# Binder design against a Micromonosporaceae DUF3168 protein

The target is a DUF3168 domain-containing protein from Micromonosporaceae. Its site spans a sheet bearing aromatic and arginine side chains, an acidic loop leading into a helix, and both ends of the chain.

Target sequence: MATEYTYYSAADLTTDRLRSLVAASLAGAATSDGTVVREGLSAFAWRVDPGEEATAPTLFGFEHRVTVRFRFSSVRPDLEEHNTALMVGAVLALVDRTGADSVLLFNGEEAVLQSAGGAASFAAQWEDWQSMPEVSALMSGRQVSVLAQPLL

The starting design, a 70-residue minibinder: MEVKLITKEEAKKYRKKYKDDDDNNVEFQLVEIKGKLVGLLFIYKDAPISQAEEVSKKISKIKKEIVKKN

The two are predicted to dock like this:
């Protein structure tokens, strides 16, 4: 399976506004089906329907209003760091713009970035944050902490 | 879509099994059933990312059905 991250947020955004912010942050192109695409990375964002449930919003104690799924190409590892930094940049832009509580999961299983009270915290235990210089540069002025995890 | 009750160790095993499988995705969810946290693994055919919303809704519906039955 391709590497994916899923972003859950309490941000009160429509699907169209969310997709516009994501496209701008990724410097990506929107396709006719609403997918945001750039070389080696695609993203699909939506405002959730009432009653849609996911573990992470419940576990972290915020209302699940929007989701963004990020998918990385398995055949372009040369772009992985740059596209990871663009994804993190997009997440931080949403956090900073909205002030909403949120969480970013790696492959639906590990919390790697959380926001609460308008402040972003990077997971101290996630090795990629230290091993990817372009991402580490984005961590400046942000919190680093041990995050709660959704797996048992 | 296939759904399994799993432990953390089982989740690692299934993740490793499907790591290089281009035909399938896996997703782990945690649910509360009668005050107890239970792990669920969803296994489904890999789909265009534009179907992610539909997949998420299907997973949510199955979770609700599992909670109702228990």
């Amino acid at each position: 399976m391709a590497t994916e991250y899923t972003y859950y947020s309490a941000a009160d955004l429509t699907t169209d506004r969310l997709r516009s912010l994501v496209a701008a942050s990724l410097a990506g192109a929107a396709t006719s089906d609403g997918t945001v695409v750039r070389e080696g990375l695609s993203a699909f964002a939506w405002r959730v329907d009432p009653g849609e449930e996911a573990t992470a919003p419940t576990l972290f104690g915020f209302e699940h209003r929007v989701t963004v799924r990020f998918r990385f190409s398995s055949v372009r590892p040369d772009l992985e760091e740059h596209n990871t930094a663009l994804m993190v940049g997009a997440v931080l832009a949403l956090v900073d713009r909205t002030g909403a509580d949120s969480v970013l999961l790696f492959n639906g299983e590990e919390a790697v970035l959380q926001s609460a009270g308008g402040a972003a915290s990077f997971a101290a235990q996630w090795e990629d944050w230290q091993s990817m210089p372009e991402v580490s540069a984005l961590m400046s002025g942000r919190q680093v902490s041990v995050l709660a995890q959704p797996l048992l | 879509m296939e759904v399994k009750l799993i432990t953390k160790e089982e989740a690692k095993k299934y993740r490793k099994k499907y790591k290089d499988d281009d035909d399938n995705n896996v997703e782990f969810q945690l649910v509360e059933i009668k005050g107890k946290l239970v792990g669920l693994l969803f296994i489904y055919k890999d789909a265009p990312i534009s179907q992610a919303e539909e997949v998420s809704k299907k997973i949510s519906k199955i979770k609700k059905e599992i909670v109702k039955k228990n």

All structures and effects described here come from comparing computed models, not from measurement. Each mutant is made from the running best, initially the starting design, and its changes are dropped unless stated otherwise. Target residues are marked as such; all others are the binder's.

## The second strand and its surroundings

The first mutant combines Ile6 to Lys, Glu27 to Arg and Leu37 to Thr. Of these strand residues, only Glu27 has a steady contact, a salt bridge with target Arg69. Predicted recognition of the target is far poorer, and no reliable complex emerges. Facing arginine with arginine may cause repulsion, although the other changes could also disturb the fold.

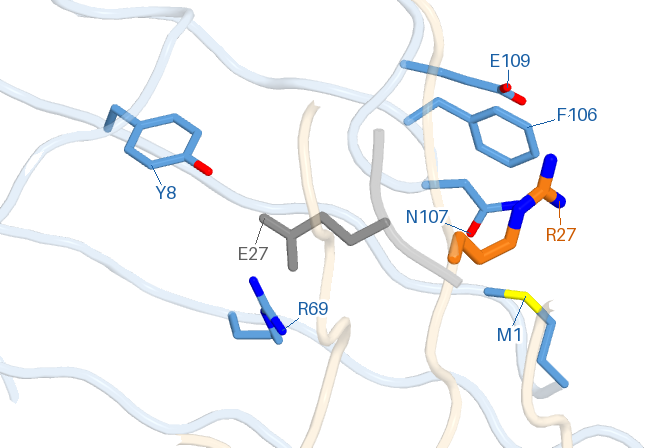
Glu27 to Arg, overlaid on the earlier pose near target Arg69 and Asn107, with the old side chain gray, the new one orange and target residues blue. In every panel, a dashed line is a polar contact in that particular model; the text counts only contacts that most of the models share.

Arg15 to Lys, Phe28 to Arg and Leu30 to Phe come together. Arg15, in the first helix, pairs with target Glu109, while strand residues Phe28 and Leu30 rest against target Leu151, Thr55 and Pro150. The modelled interface is likely far worse than that of the running best. The binder's placement becomes uncertain, perhaps partly because a charge replaces a ring beside a leucine.

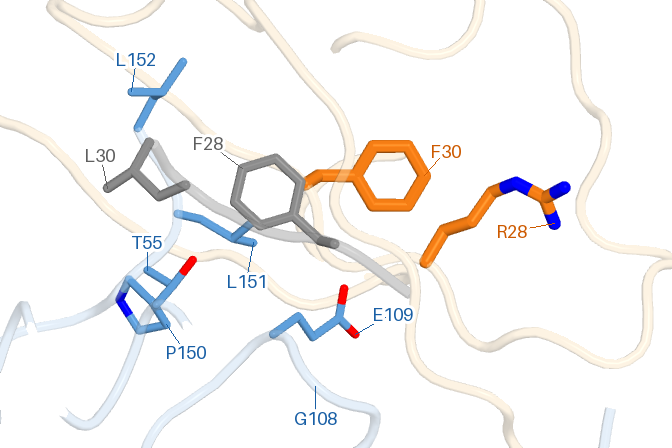
Leu30 to Phe and Phe28 to Arg, overlaid on the earlier pose near target Thr55, Pro150 and Leu151.

Val31 to Thr alters a second-strand residue with no lasting target contact. Following this change, the target is expected to be bound better, so Thr31 is carried forward. It makes no steady contact either. Lys8 gains a hydrogen bond to the backbone of target Pro150 while some contacts with target Met1 and Thr55 go, leaving the gain without a clear explanation.

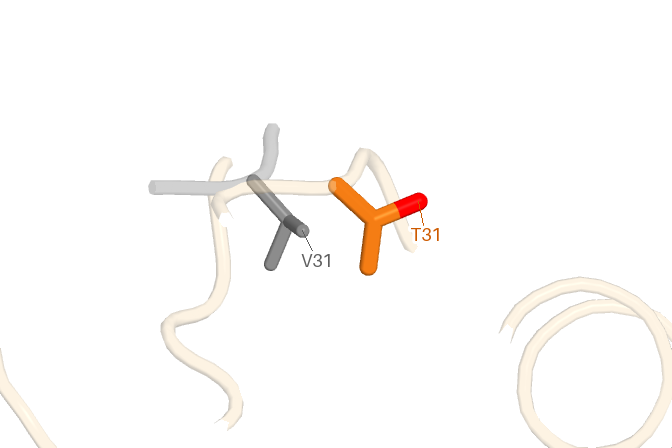
Val31 to Thr, with no target residue close enough to draw.

Gln29 to Ser accompanies Ser60 to Asp. Gln29 hydrogen-bonds to target Thr55, and Ser60, in the second helix, meets target Glu52 and the backbone of target Glu53. Should the binder carry both, its predicted affinity falls sharply. Both positions lose their contacts and the binder shifts. Serine may be too short, and the acidic loop may repel aspartate.

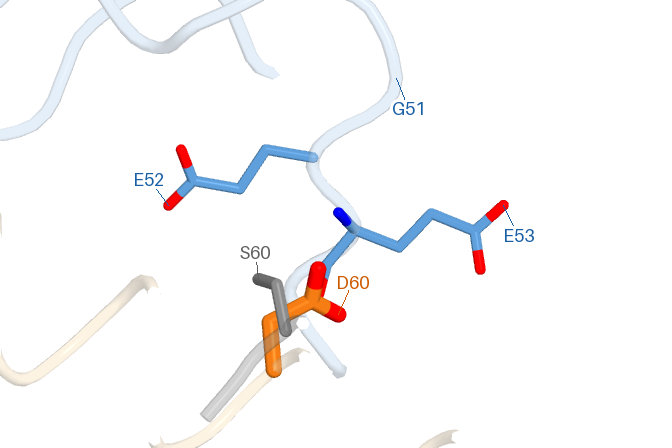
Ser60 to Asp beside target Gly51, Glu52 and Glu53.

Phe28 to Tyr adds a hydroxyl to the ring lying against target Leu151. In this mutant, computed recognition is far poorer. No dependable binding position emerges, and the contacts do not explain why one hydroxyl costs this design so much.

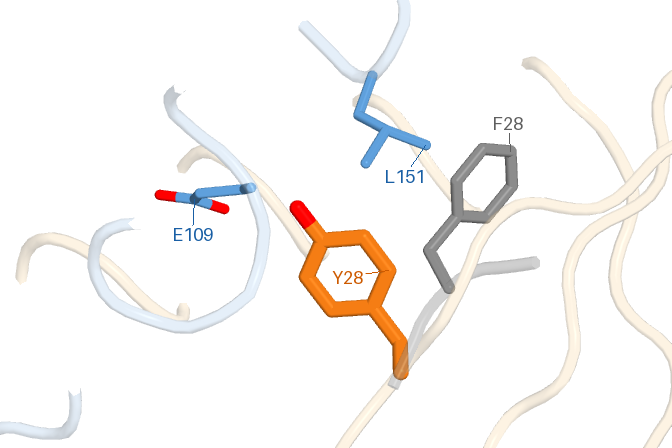
Phe28 to Tyr, overlaid on the earlier pose near target Glu109 and Leu151.

Lys12 to Ile is paired with Leu30 to Phe. Lys12 grazes target Leu152 from the first helix, and Leu30 holds target Thr55 through packing and a backbone hydrogen bond. The predicted interface is likely worse than that of the running best. Phe30 keeps both contacts and reaches target Leu59, while Ile12 stays peripheral, so the new contacts offer no evident cause.

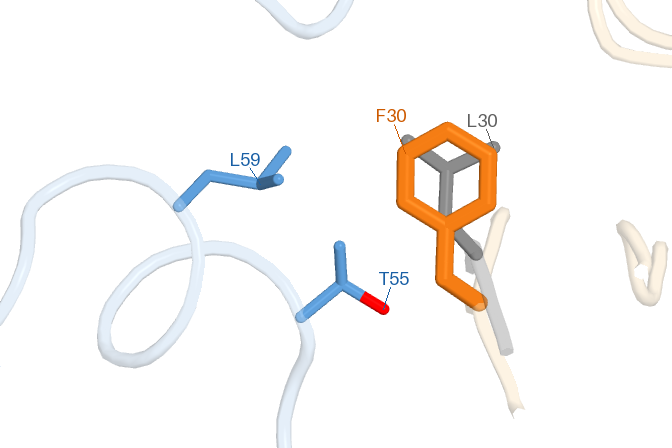
Leu30 to Phe beside target Thr55 and Leu59.

## The second helix and the loop before it

Asp46 to Asn and Pro48 to Asn change two loop residues that only brush target Arg71. With these changes, the target is expected to be bound about as well as by the running best, which stays unchanged. Asn46 now hydrogen-bonds to that arginine, possibly just making up for the lost negative charge.

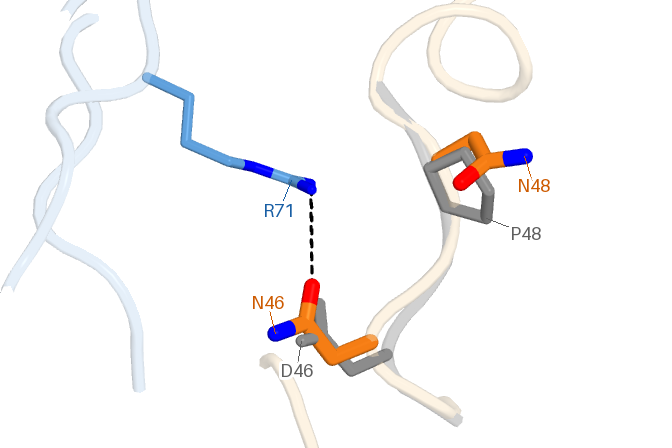
Asp46 to Asn and Pro48 to Asn beside target Arg71.

Ile49 to Trp enlarges a loop residue nestled among target Ser42, Ala43, Phe44, Arg69 and Arg71. With tryptophan here, affinity is predicted to drop steeply. The binder finds no convincing placement, suggesting that the indole is too bulky for this patch of sheet.

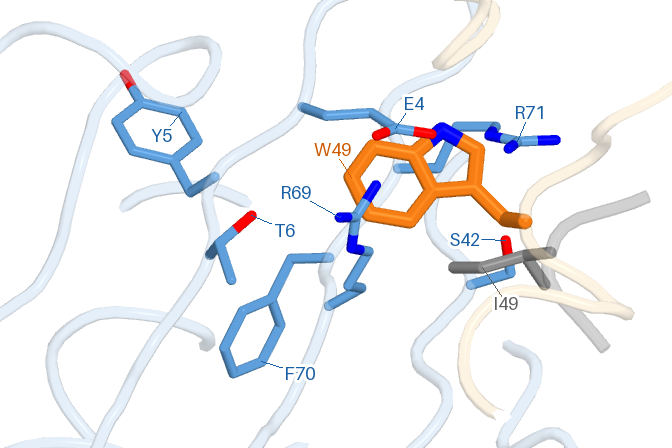
Ile49 to Trp, overlaid on the earlier pose near target Ser42, Arg69 and Arg71.

Asp46 to Glu lengthens the acid at the fringe of target Arg71. Modelled recognition is far poorer, with no trustworthy complex. The charge is unchanged, and so faint a contact does not account for the loss; the loop's shape may depend on a shorter side chain such as aspartate or asparagine.

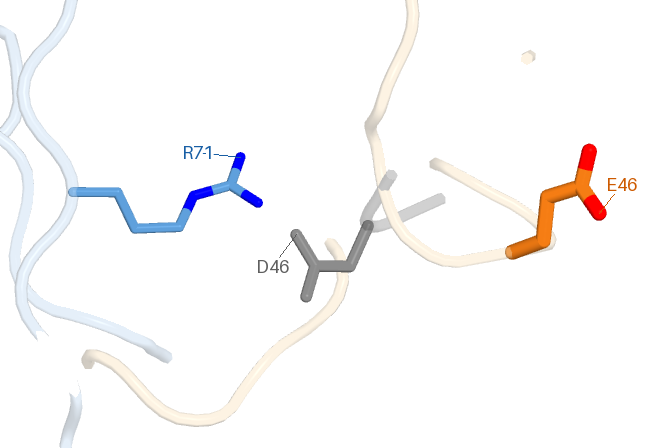
Asp46 to Glu, overlaid on the earlier pose near target Arg71.

Leu30 to Met, Ile49 to Ala and Ala52 to Ser are combined. Leu30 meets target Thr55, Ile49 sits on the sheet, and Ala52, in the second helix, touches target Trp46 and Arg69. The computed interface is likely far worse than that of the running best, and its geometry is uncertain. Lost hydrophobic packing is plausible, but no single change can be blamed.

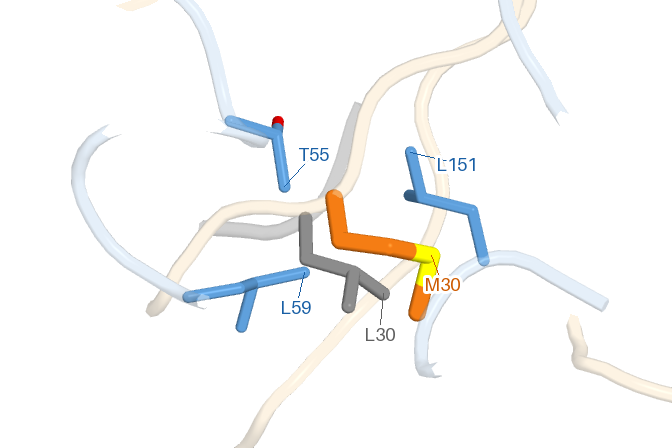
Leu30 to Met, overlaid on the earlier pose near target Thr55, Leu59 and Leu151.

Asp20 to Val and Asp21 to Glu, at loop positions skimming target Met1, join Ile49 to Val on the target's sheet. Following these changes, the target is predicted to be bound far more weakly. The binder cannot be placed reliably. Valine may underfill the space isoleucine occupies, or the other changes may reshape their loop.

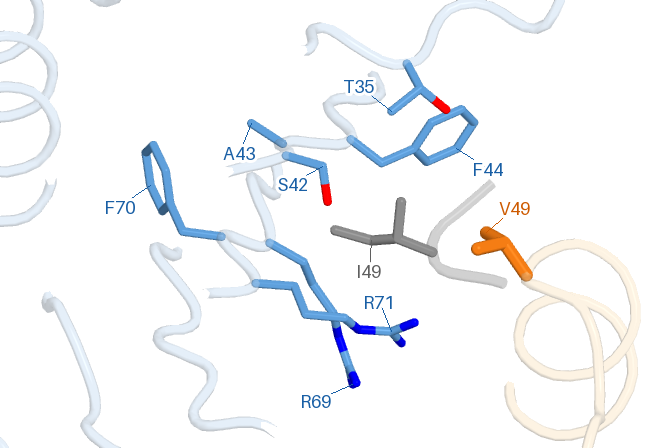
Ile49 to Val, overlaid on the earlier pose near target Ser42, Phe44 and Arg71.

Ala52 to Gln, Ser56 to Gly and Ser60 to Lys run along the second helix. Ala52 touches target Trp46 and Arg69, and the serines hydrogen-bond to target Glu52 and Glu53. Should the binder carry all three, its expected affinity falls greatly. Gln52 adds a bond to target Arg69, but both serine bonds vanish. Their loss, or glycine loosening the helix, may outweigh the addition.

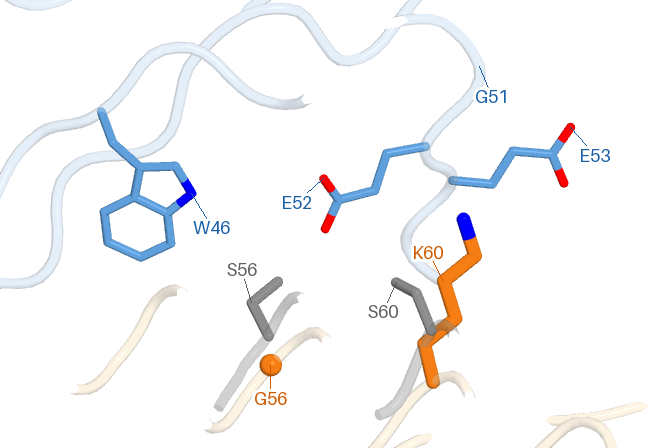
Ser60 to Lys and Ser56 to Gly beside target Trp46, Glu52 and Glu53.

## The strands and loops around the target's termini

Asn24 to Ser, Glu32 to Lys and Leu41 to Trp all alter strand residues. Asn24 lightly touches target Met1, and the others have no steady partner. Predicted recognition is better, and all three changes enter the running best. Trp41 reaches from the third strand to target Glu109 and Leu151, and Tyr18 and Lys19 gain backbone bonds to target Met1. The large ring plausibly fills a gap, though its contribution is not isolated.

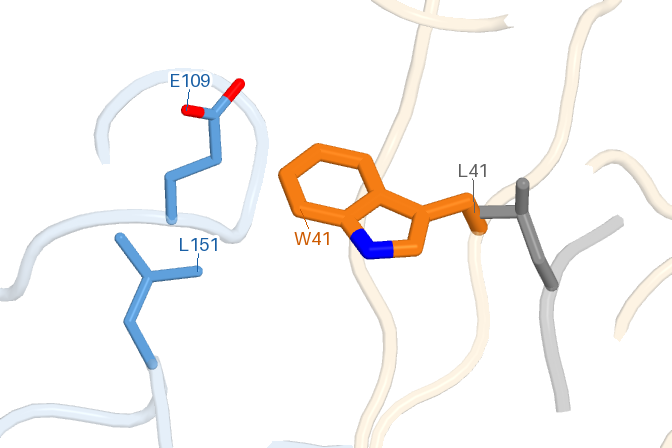
Leu41 to Trp beside target Glu109 and Leu151.

Ala47 to Val changes a loop residue whose backbone hydrogen-bonds to target Arg71. The modelled interface is likely about equal to that of the running best, so alanine stays. The bond persists, presumably because it does not involve the side chain.

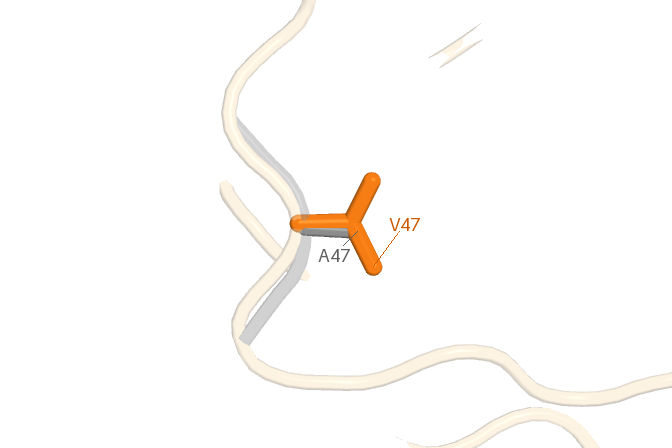
Ala47 to Val, with no target residue near enough to draw.

Lys19 to Thr alters a loop residue bonded backbone to backbone with target Met1. After this change, the target is expected to be bound far less well. Thr19 rests against that methionine but loses the bond, perhaps because a beta-branched residue favors a different backbone shape.

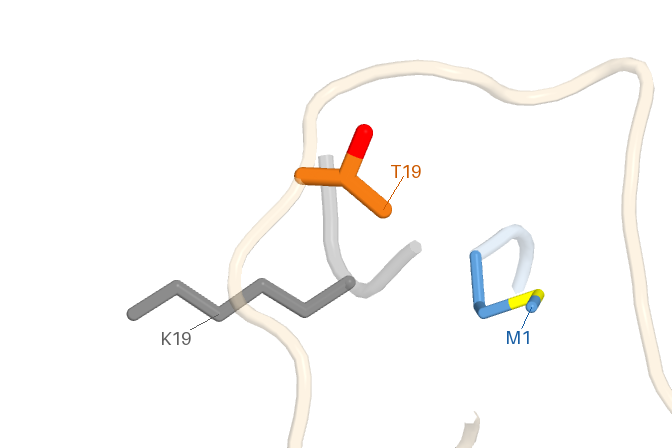
Lys19 to Thr beside target Met1.

Lys19 to Ile, Ile49 to Tyr and Ser56 to Lys span the interface. The old residues contact, respectively, target Met1, the sheet around target Phe44, and target Trp46 and Glu52. With this combination, computed affinity falls sharply and no credible complex forms. Aromatic bulk at position 49 and branching at 19 both echo earlier losses, but their effects cannot be separated.

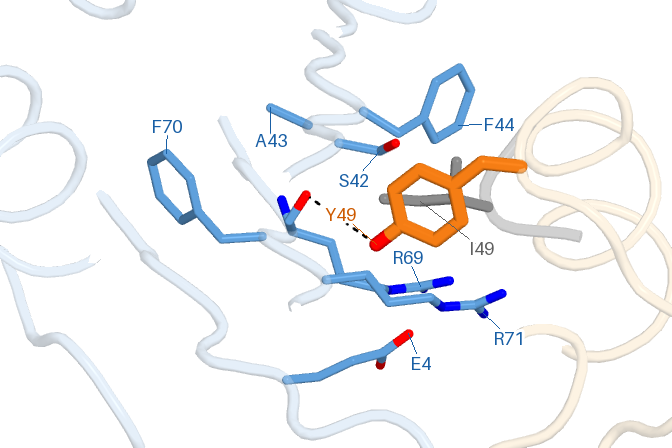
Ile49 to Tyr, overlaid on the earlier pose near target Phe44, Arg69 and Arg71.

Phe28 to Tyr is now paired with Lys45 to Ile. Phe28 here lies against target Gly108, Glu109, Pro150 and Leu151 and shares a backbone bond with target Asn107; Lys45, in the third strand, has no stable contact. Modelled recognition is better, and both changes are kept. Tyr28 retains those contacts and adds hydrogen bonds to the backbones of target Pro150 and Leu152, while Ile45 finds no partner. Since the same tyrosine fares badly earlier, any benefit seems to depend on context, perhaps Trp41 or Ile45.

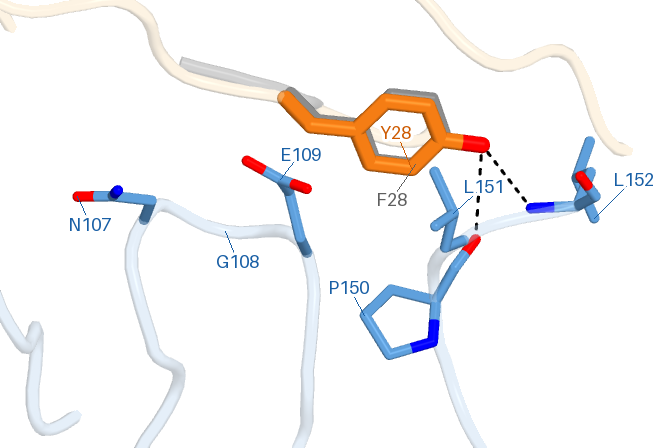
Phe28 to Tyr beside target Asn107, Pro150, Leu151 and Leu152.

Glu27 to Arg, Gln29 to Lys and Ala47 to Leu replace residues bonded to target Arg69, Thr55 and Arg71, respectively. The predicted interface is likely far worse than that of the running best. Arg27 turns to target Glu4 and Asn107, Lys29 merely grazes target Tyr8, and Leu47 keeps its backbone bond. The new partners apparently fail to make up for the original salt bridge and the glutamine's hydrogen bonds.

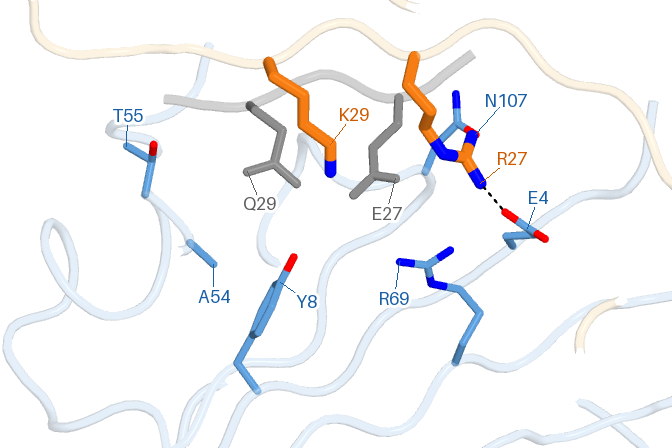
Glu27 to Arg and Gln29 to Lys beside target Glu4, Thr55, Arg69 and Asn107.

## The whole interface

The best design overall carries Asn24 to Ser, Phe28 to Tyr, Val31 to Thr, Glu32 to Lys, Leu41 to Trp and Lys45 to Ile. It is predicted to bind far better than the starting design, with a confidently modelled interface.

Final sequence: MEVKLITKEEAKKYRKKYKDDDDSNVEYQLTKIKGKLVGLWFIYIDAPISQAEEVSKKISKIKKEIVKKN

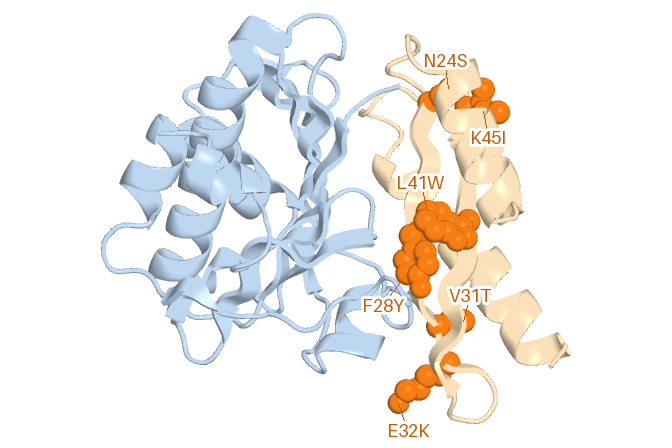
The final complex, with the target pale blue, the binder pale orange and side chains that differ from the start as orange spheres.

Near the target's C-terminus, the predictions favor aromatic packing by Trp41 and Tyr28 around target Leu151, though tyrosine is supported only alongside the other retained changes. Along the second strand, they favor an acid at 27 facing target Arg69, glutamine at 29 bonding to target Thr55, and leucine at 30. On the second helix, they favor small hydrogen-bonding serines at 56 and 60 against the acidic loop. These preferences rest on combined changes.

Against the target's sheet, the predictions favor isoleucine at 49: every mutant replacing it fares far worse, although only tryptophan is tested alone. Lysine at 19 is preferred to threonine, apparently for the backbone bond to target Met1. Valine at 47 and paired asparagines at 46 and 48 are tolerated without gain. The predictions argue against glutamate at 46, aromatic bulk at 49, and giving up established polar bonds for new contacts elsewhere.